Client: What surface of the target does the binder cover?

Consultant: Mainly neighbouring strands of a DUF2442 domain-containing protein from the Terrabacteria group. The structures and outcomes are all computed, with the interface assessed in predicted models and nothing measured.

Client: The target's sequence is: MLNFPNVKHVSPLPEQRIEIQYENGETKIFDVSPYIKGSWYGQLANPDIFATVHPAGDTVMWRDGQDIAPHELYELSTPA

The starting nanobody is: DVQLVESGGGLVQPGGSLRLSCAASESIFSLHPMAWYRQGPGEQRELVAVIGSGGGTYYADSVKGRFTISRDNAKNMVYLLMSNLRPEDTAVYYCNRYLGGPWGQGTQVTVSS

Computed backbone of the complex, before any changes:
């Protein structure tokens, strides 16, 4: 199992993207839009909910508990 | 208590250019995406451009290709280079964190022949 860096800070961006600052010094951009479907993750389409994104160890989480697998967050994000 | 100061506005002819500046306190600026907004006469404030803390940029369709947002993280400054200005760009321009507030006084840009 690979260890992924912890998230230090995360901010919402336009177009359903988030900017992630990892504790290892990397800043990366992750596109959340492919996940925003169905009854659970579809809730993130609401801008007020989307803006609640916050660090959760090696990943991020929204107010109601939606998160992203740590390896997907790290590996599918792109350098900012 | 001054946390955001916009400057660089003025009167300019159509097709002209201006560079707006925003000085922000470190508490507003650090680690946050920053944005420019504008409010024209009788209009709601609208998003113009966003720049992430890592430098990624986003633009409203009405300004793509004409405006360039940039930031200087060492100086806590955000800039908006406006080129090929049109009368419809006339507005008070505000800077803030993306999805932030409260607002500064803004800087007036007037584009008229």

Where do they meet?

Consultant: Numbering sequentially along each chain, binder CDR1 lies against target His9, Ser11, Leu13 and Gln21. CDR2 hydrogen-bonds to target Glu19 and Gln21 and reaches Leu13, Pro14 and Arg17, while CDR3 covers target Pro12 to Pro14.

Client: Does Pro33Lys/Gly52Val hurt binding?

Consultant: Yes, the prediction is far worse, with no dependable pose. Binder Pro33 originally rests on target Ser11 and Leu13, and Gly52 grazes Leu13 and Glu19. Larger side chains may not fit there.

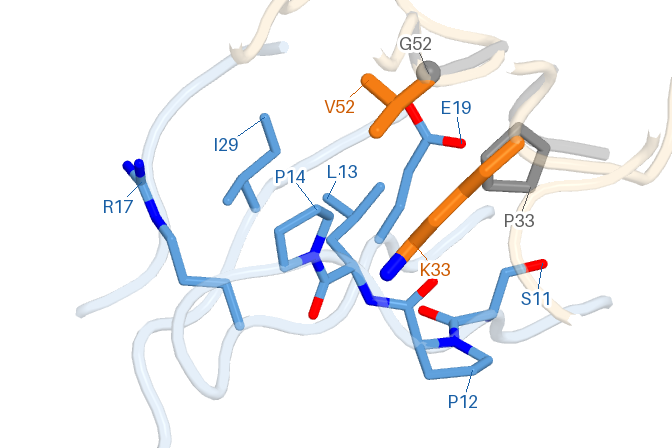
Pro33Lys/Gly52Val overlaid on the earlier pose, with old side chains gray, new ones orange and target residues, including Ser11, Leu13 and Glu19, blue. These views use one predicted model apiece and draw its polar contacts as dashes; only those that persist from model to model count as bonds in the text.

Client: Is Gly52Ser/Gly55Ala/Tyr58Asp/Tyr98Thr a stronger or weaker binder than the best design so far?

Consultant: Much weaker in the prediction, and its placement is uncertain. Binder Tyr58 and Tyr98 both cover target Leu13 and Pro14, so small polar replacements plausibly give up hydrophobic contact.

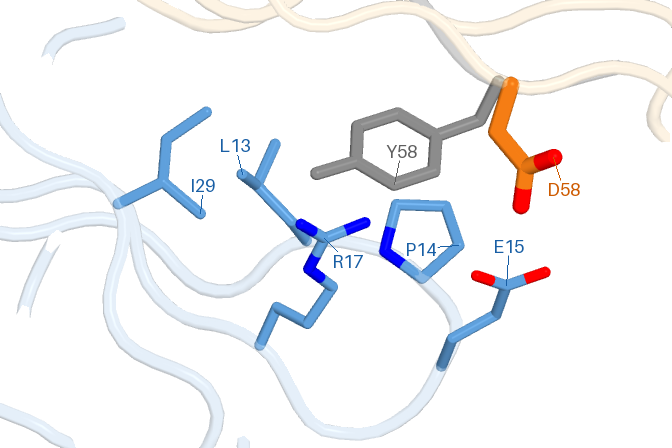
Tyr58Asp overlaid on the earlier pose, near target Leu13, Pro14 and Arg17.

Client: Tell me what Ser53Ala/Gly54Ile does to affinity.

Consultant: It lowers predicted affinity. Binder Ile54 gains packing against target Glu19, Thr27 and Ala80, but Ala53 lacks the hydroxyl that bonded to Glu19 and Gln21. Binder Leu31 also loses its backbone bonds to target His9 and Gln21. These losses may outweigh the gain.

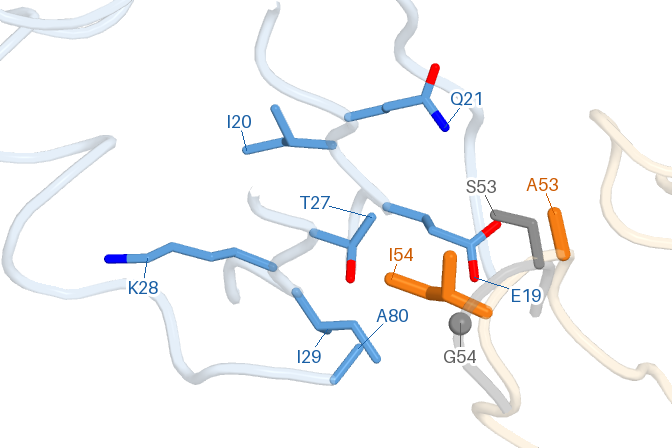
Ser53Ala/Gly54Ile beside target Glu19, Gln21, Thr27 and Ala80.

Client: Does Leu31Ser/Pro33Leu/Ser53His/Tyr58Ile harm binding?

Consultant: Yes, severely in the model, which finds no reliable pose. All four binder positions touched the target, from His9 to Gln21, so none can be singled out.

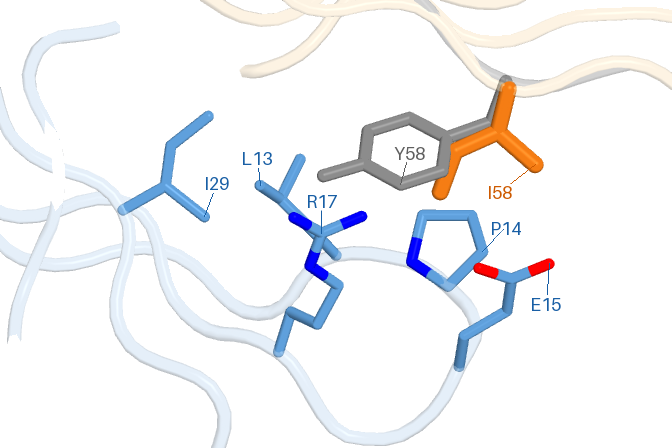
Tyr58Ile overlaid on the earlier pose, near target Leu13, Pro14 and Arg17.

Client: Is Gly52Ile/Gly55Phe/Tyr58His/Tyr98Asn stronger or weaker?

Consultant: Far weaker, as predicted, with no settled position. Two binder glycines gain bulk, perhaps straining CDR2, while both tyrosines over target Pro14 become smaller and more polar.

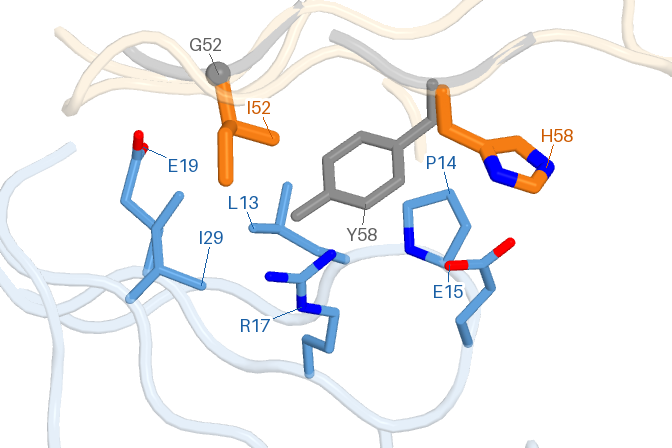
Tyr58His and Gly52Ile overlaid on the earlier pose, near target Leu13, Pro14 and Glu19.

Client: What does His32Asn/Ser53Ala/Tyr58Gly/Tyr98Pro do to affinity?

Consultant: Predicted affinity falls sharply, and no convincing complex forms. Removing both binder rings from target Leu13 and Pro14 is a plausible cause, though the positions contacting target His9 and Glu19 change too.

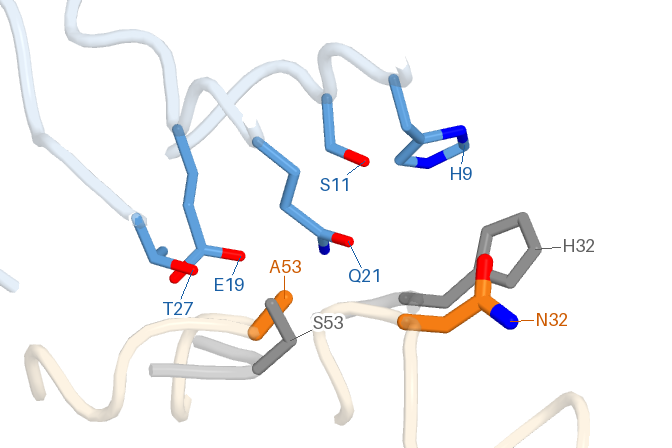
Ser53Ala and His32Asn overlaid on the earlier pose, near target His9, Glu19 and Gln21.

Client: Does His32Leu/Gly52Val/Ser53Asp/Tyr98Val hurt?

Consultant: Yes, badly in the prediction, leaving the pose unresolved. Binder Asp53 would put a negative charge beside target Glu19, where serine made a hydrogen bond, and Val98 would cover less than tyrosine.

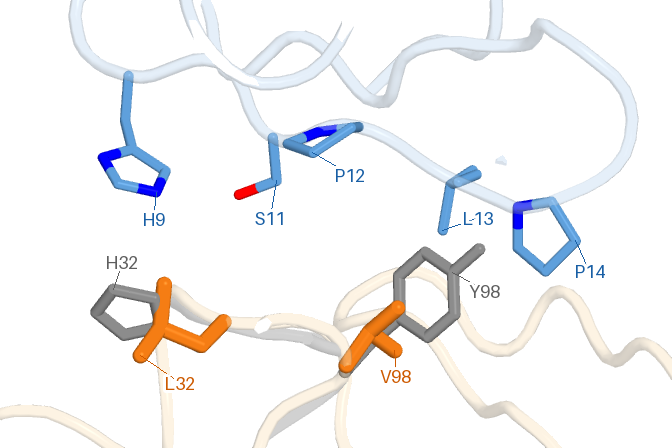
Tyr98Val and His32Leu overlaid on the earlier pose, near target His9 and Pro12 to Pro14.

Client: Is Leu31Gln/Ser53Arg/Gly54Val/Tyr98Phe stronger or weaker?

Consultant: It is predicted to be much weaker, without a trustworthy pose. Binder Arg53 could complement target Glu19 in charge, but may be too long for serine's place. With three accompanying substitutions, this says little about Phe98 itself.

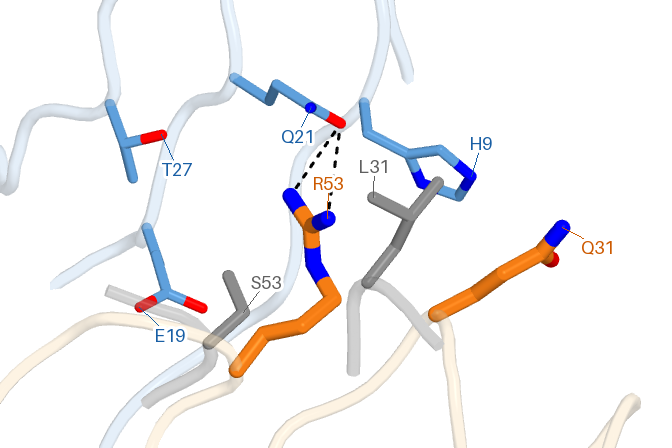
Leu31Gln and Ser53Arg with target His9, Glu19 and Gln21.

Client: Tell me how Leu31Ile/His32Asn/Gly54Phe/Gly100Ser affects affinity.

Consultant: It raises predicted affinity, making this round's variant the best design so far. Binder Phe54 trades glycine's backbone bond to target Glu19 for packing across Glu19, Gln21, Thr27 and Ala80. Binder Pro33 gains contact with target Glu19, and Leu99 with Ala51. However, binder Ile31 and Asn32 only graze the target, Ser100 makes no lasting contact, and Ser53 loses its bond to target Gln21. The broad new ring is a likely contributor, though it isn't tested alone.

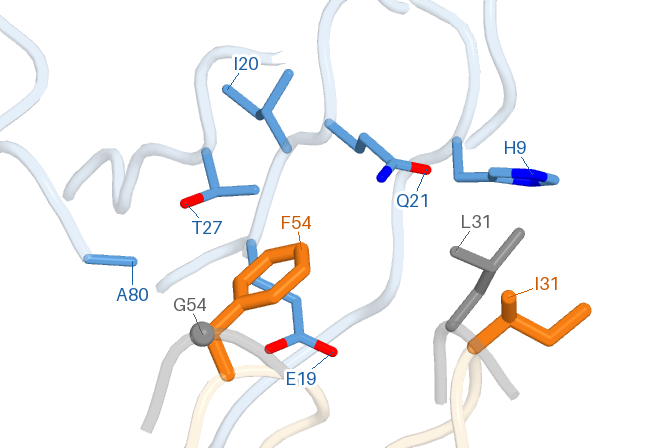
Gly54Phe and Leu31Ile beside target His9, Glu19, Gln21, Thr27 and Ala80.

Client: Does Pro33Arg/Phe54Tyr/Tyr98Arg/Leu99Asp hurt binding?

Consultant: Yes, the modelled loss is large, and the pose is indeterminate. Three charges replace binder residues that lay against target Pro12, Leu13, Pro14 or Ala51. Burying charge on such nonpolar groups is probably costly.

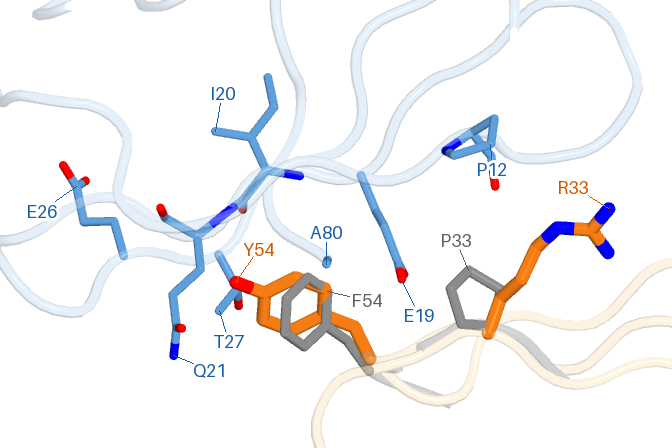
Phe54Tyr and Pro33Arg overlaid on the earlier pose, near target Pro12, Glu19, Gln21 and Thr27.

Client: Is Ile31Leu/Asn32Tyr/Ser53Ala/Gly101Glu stronger or weaker?

Consultant: Stronger in the prediction, so it becomes the best design so far. Binder Leu31 regains packing and a backbone bond with target His9, and Tyr32 settles against target Ser11 and Pro12. Binder Ala53 keeps only its backbone bond to target Glu19, but the backbones of Phe54, Gly55 and Gly56 now join it. That cluster may compensate for the missing hydroxyl and for lost contacts, including target Ala51 and Ala80. Binder Glu101 has no persistent partner.

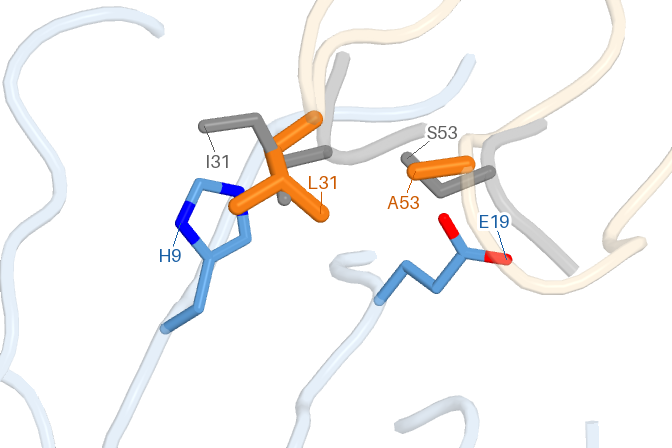
Ile31Leu and Ser53Ala beside target His9 and Glu19.

Client: What does Val50Phe/Gly55His do to affinity?

Consultant: It greatly lowers predicted affinity, and no credible pose emerges. Binder Val50 sat against target Pro14, where a ring may be too large. Replacing Gly55 could also distort the binder loop holding target Glu19.

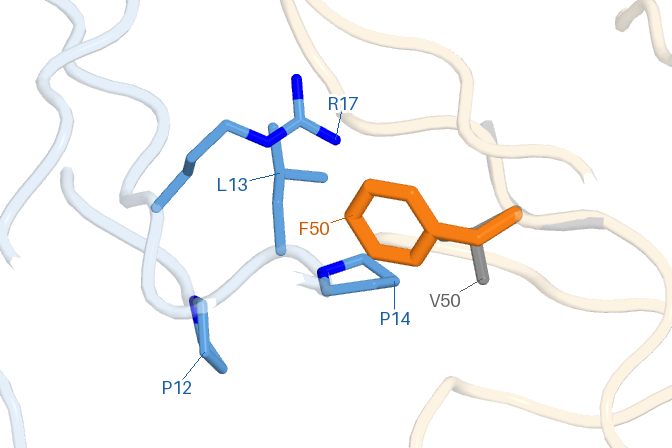
Val50Phe overlaid on the earlier pose, near target Leu13 and Pro14.

Client: Does Phe54Ile/Gly56Glu harm binding?

Consultant: Yes, heavily, according to the model. Binder Ile54 touches target Thr27 and Ala80 but leaves Glu19 and Gln21, while Glu56 lies against target Ile29. Binder positions 54 to 56 all lose their backbone bonds to target Glu19, and Thr57 loses its bond to target Arg17. New contacts with target Leu13 and Ala51 apparently cannot replace that network.

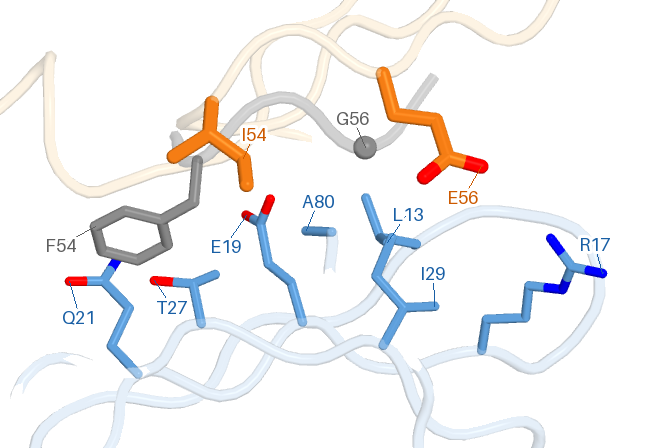
Phe54Ile/Gly56Glu beside target Arg17, Glu19, Thr27 and Ile29.

Client: Is Tyr32Asp/Val50Leu stronger or weaker?

Consultant: Far weaker in the prediction. Binder Asp32 gives up target Pro12 and only brushes Ser11, yet Leu50 still meets target Pro14, and Leu31 gains a backbone bond to target Ser11. Those contacts don't explain so large a drop; the added charge or bulk might.

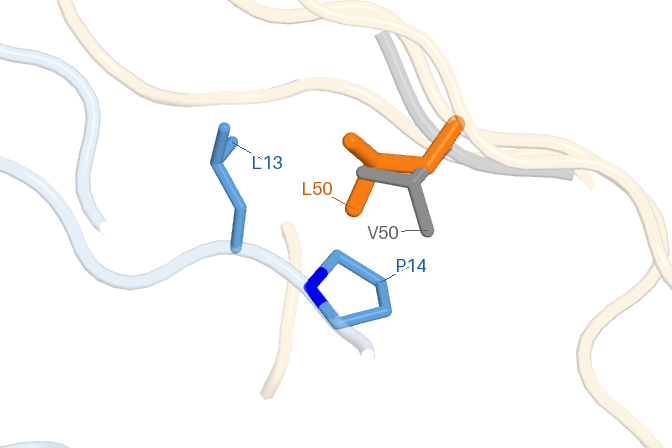
Val50Leu beside target Leu13 and Pro14.

Client: Tell me what Ser30Gly/Tyr32Asn does to affinity.

Consultant: It raises predicted affinity and is carried forward as the best design so far. Binder position 30 has no stable target contact before or after, and Asn32 abandons tyrosine's packing on target Ser11 and Pro12. The contacts don't explain the gain, but they suggest that packing is dispensable.

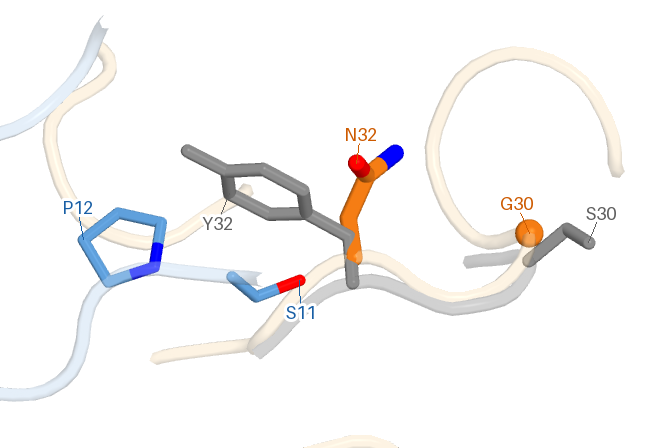
Ser30Gly/Tyr32Asn near target Ser11 and Pro12.

Client: Does Gly56Arg/Tyr58Leu hurt?

Consultant: Yes, predicted binding is far poorer, with no secure pose. Binder Gly56 bonded to target Glu19, and Tyr58 by now lies on target Pro14 and Glu15. Losing glycine's flexibility, tyrosine's flat face or both could be responsible.

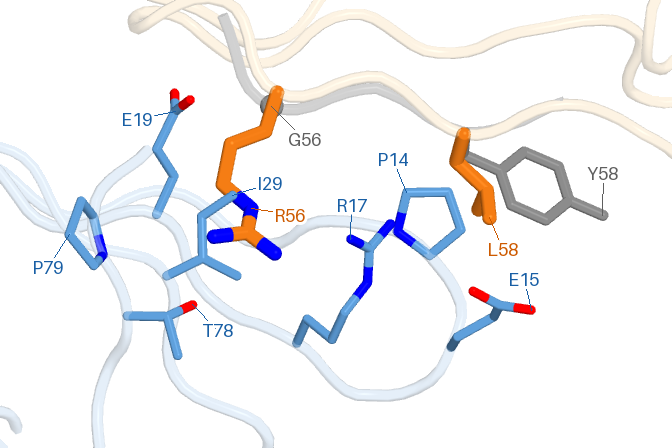
Gly56Arg/Tyr58Leu overlaid on the earlier pose, near target Pro14, Glu15, Arg17 and Glu19.

Client: Is Tyr58Arg/Tyr98His stronger or weaker?

Consultant: Much weaker in the model, which cannot place it reliably. Only the two binder tyrosines change, so at least one appears to matter. Arginine and histidine probably suit the nonpolar target stretch from Pro12 to Pro14 less well.

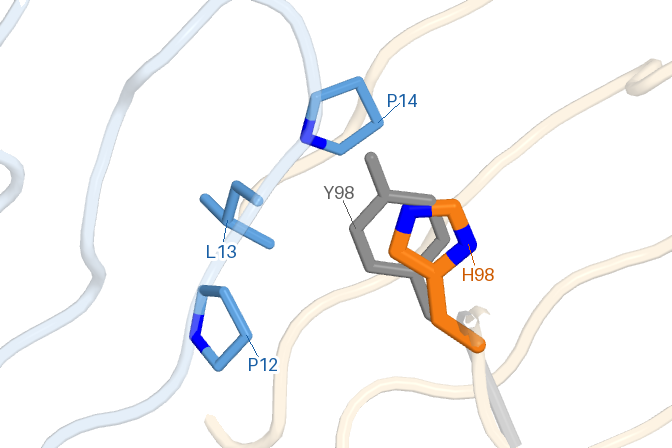
Tyr98His overlaid on the earlier pose, near target Pro12, Leu13 and Pro14.

Client: Which design is best overall?

Consultant: The one from the Ser30Gly/Tyr32Asn round, predicted to bind far better than the start, with a confidently modelled interface. It carries Ser30Gly/His32Asn/Ser53Ala/Gly54Phe/Gly100Ser/Gly101Glu.

Its sequence is: DVQLVESGGGLVQPGGSLRLSCAASESIFGLNPMAWYRQGPGEQRELVAVIGAFGGTYYADSVKGRFTISRDNAKNMVYLLMSNLRPEDTAVYYCNRYLSEPWGQGTQVTVSS

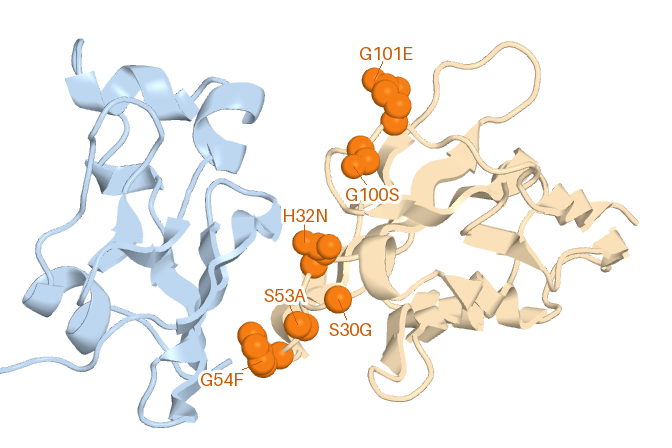
The final complex, with the target pale blue, the binder pale orange and side chains differing from the start as orange spheres.

Client: So what does this target want from a binder?

Consultant: The predictions favor nonpolar cover for target Pro12 to Pro14: aromatic binder Tyr58 and Tyr98, compact Pro33 and Val50, and Leu99, which also reaches target Ala51. Binder Leu31 holds target His9.

They also favor a CDR2 whose backbone, from 53 to 56, hydrogen-bonds to target Glu19, with Thr57 bonding to target Arg17. That goes with a small residue at binder 53, glycines at 52, 55 and 56, and a phenylalanine at 54 spanning target Glu19, Gln21 and Thr27. Binder position 32 needs no direct contact.

They argue against adding charge over the nonpolar patch, enlarging Val50 or those glycines, and replacing the two tyrosines. Every substitution comes with others, so these are inferences from combinations.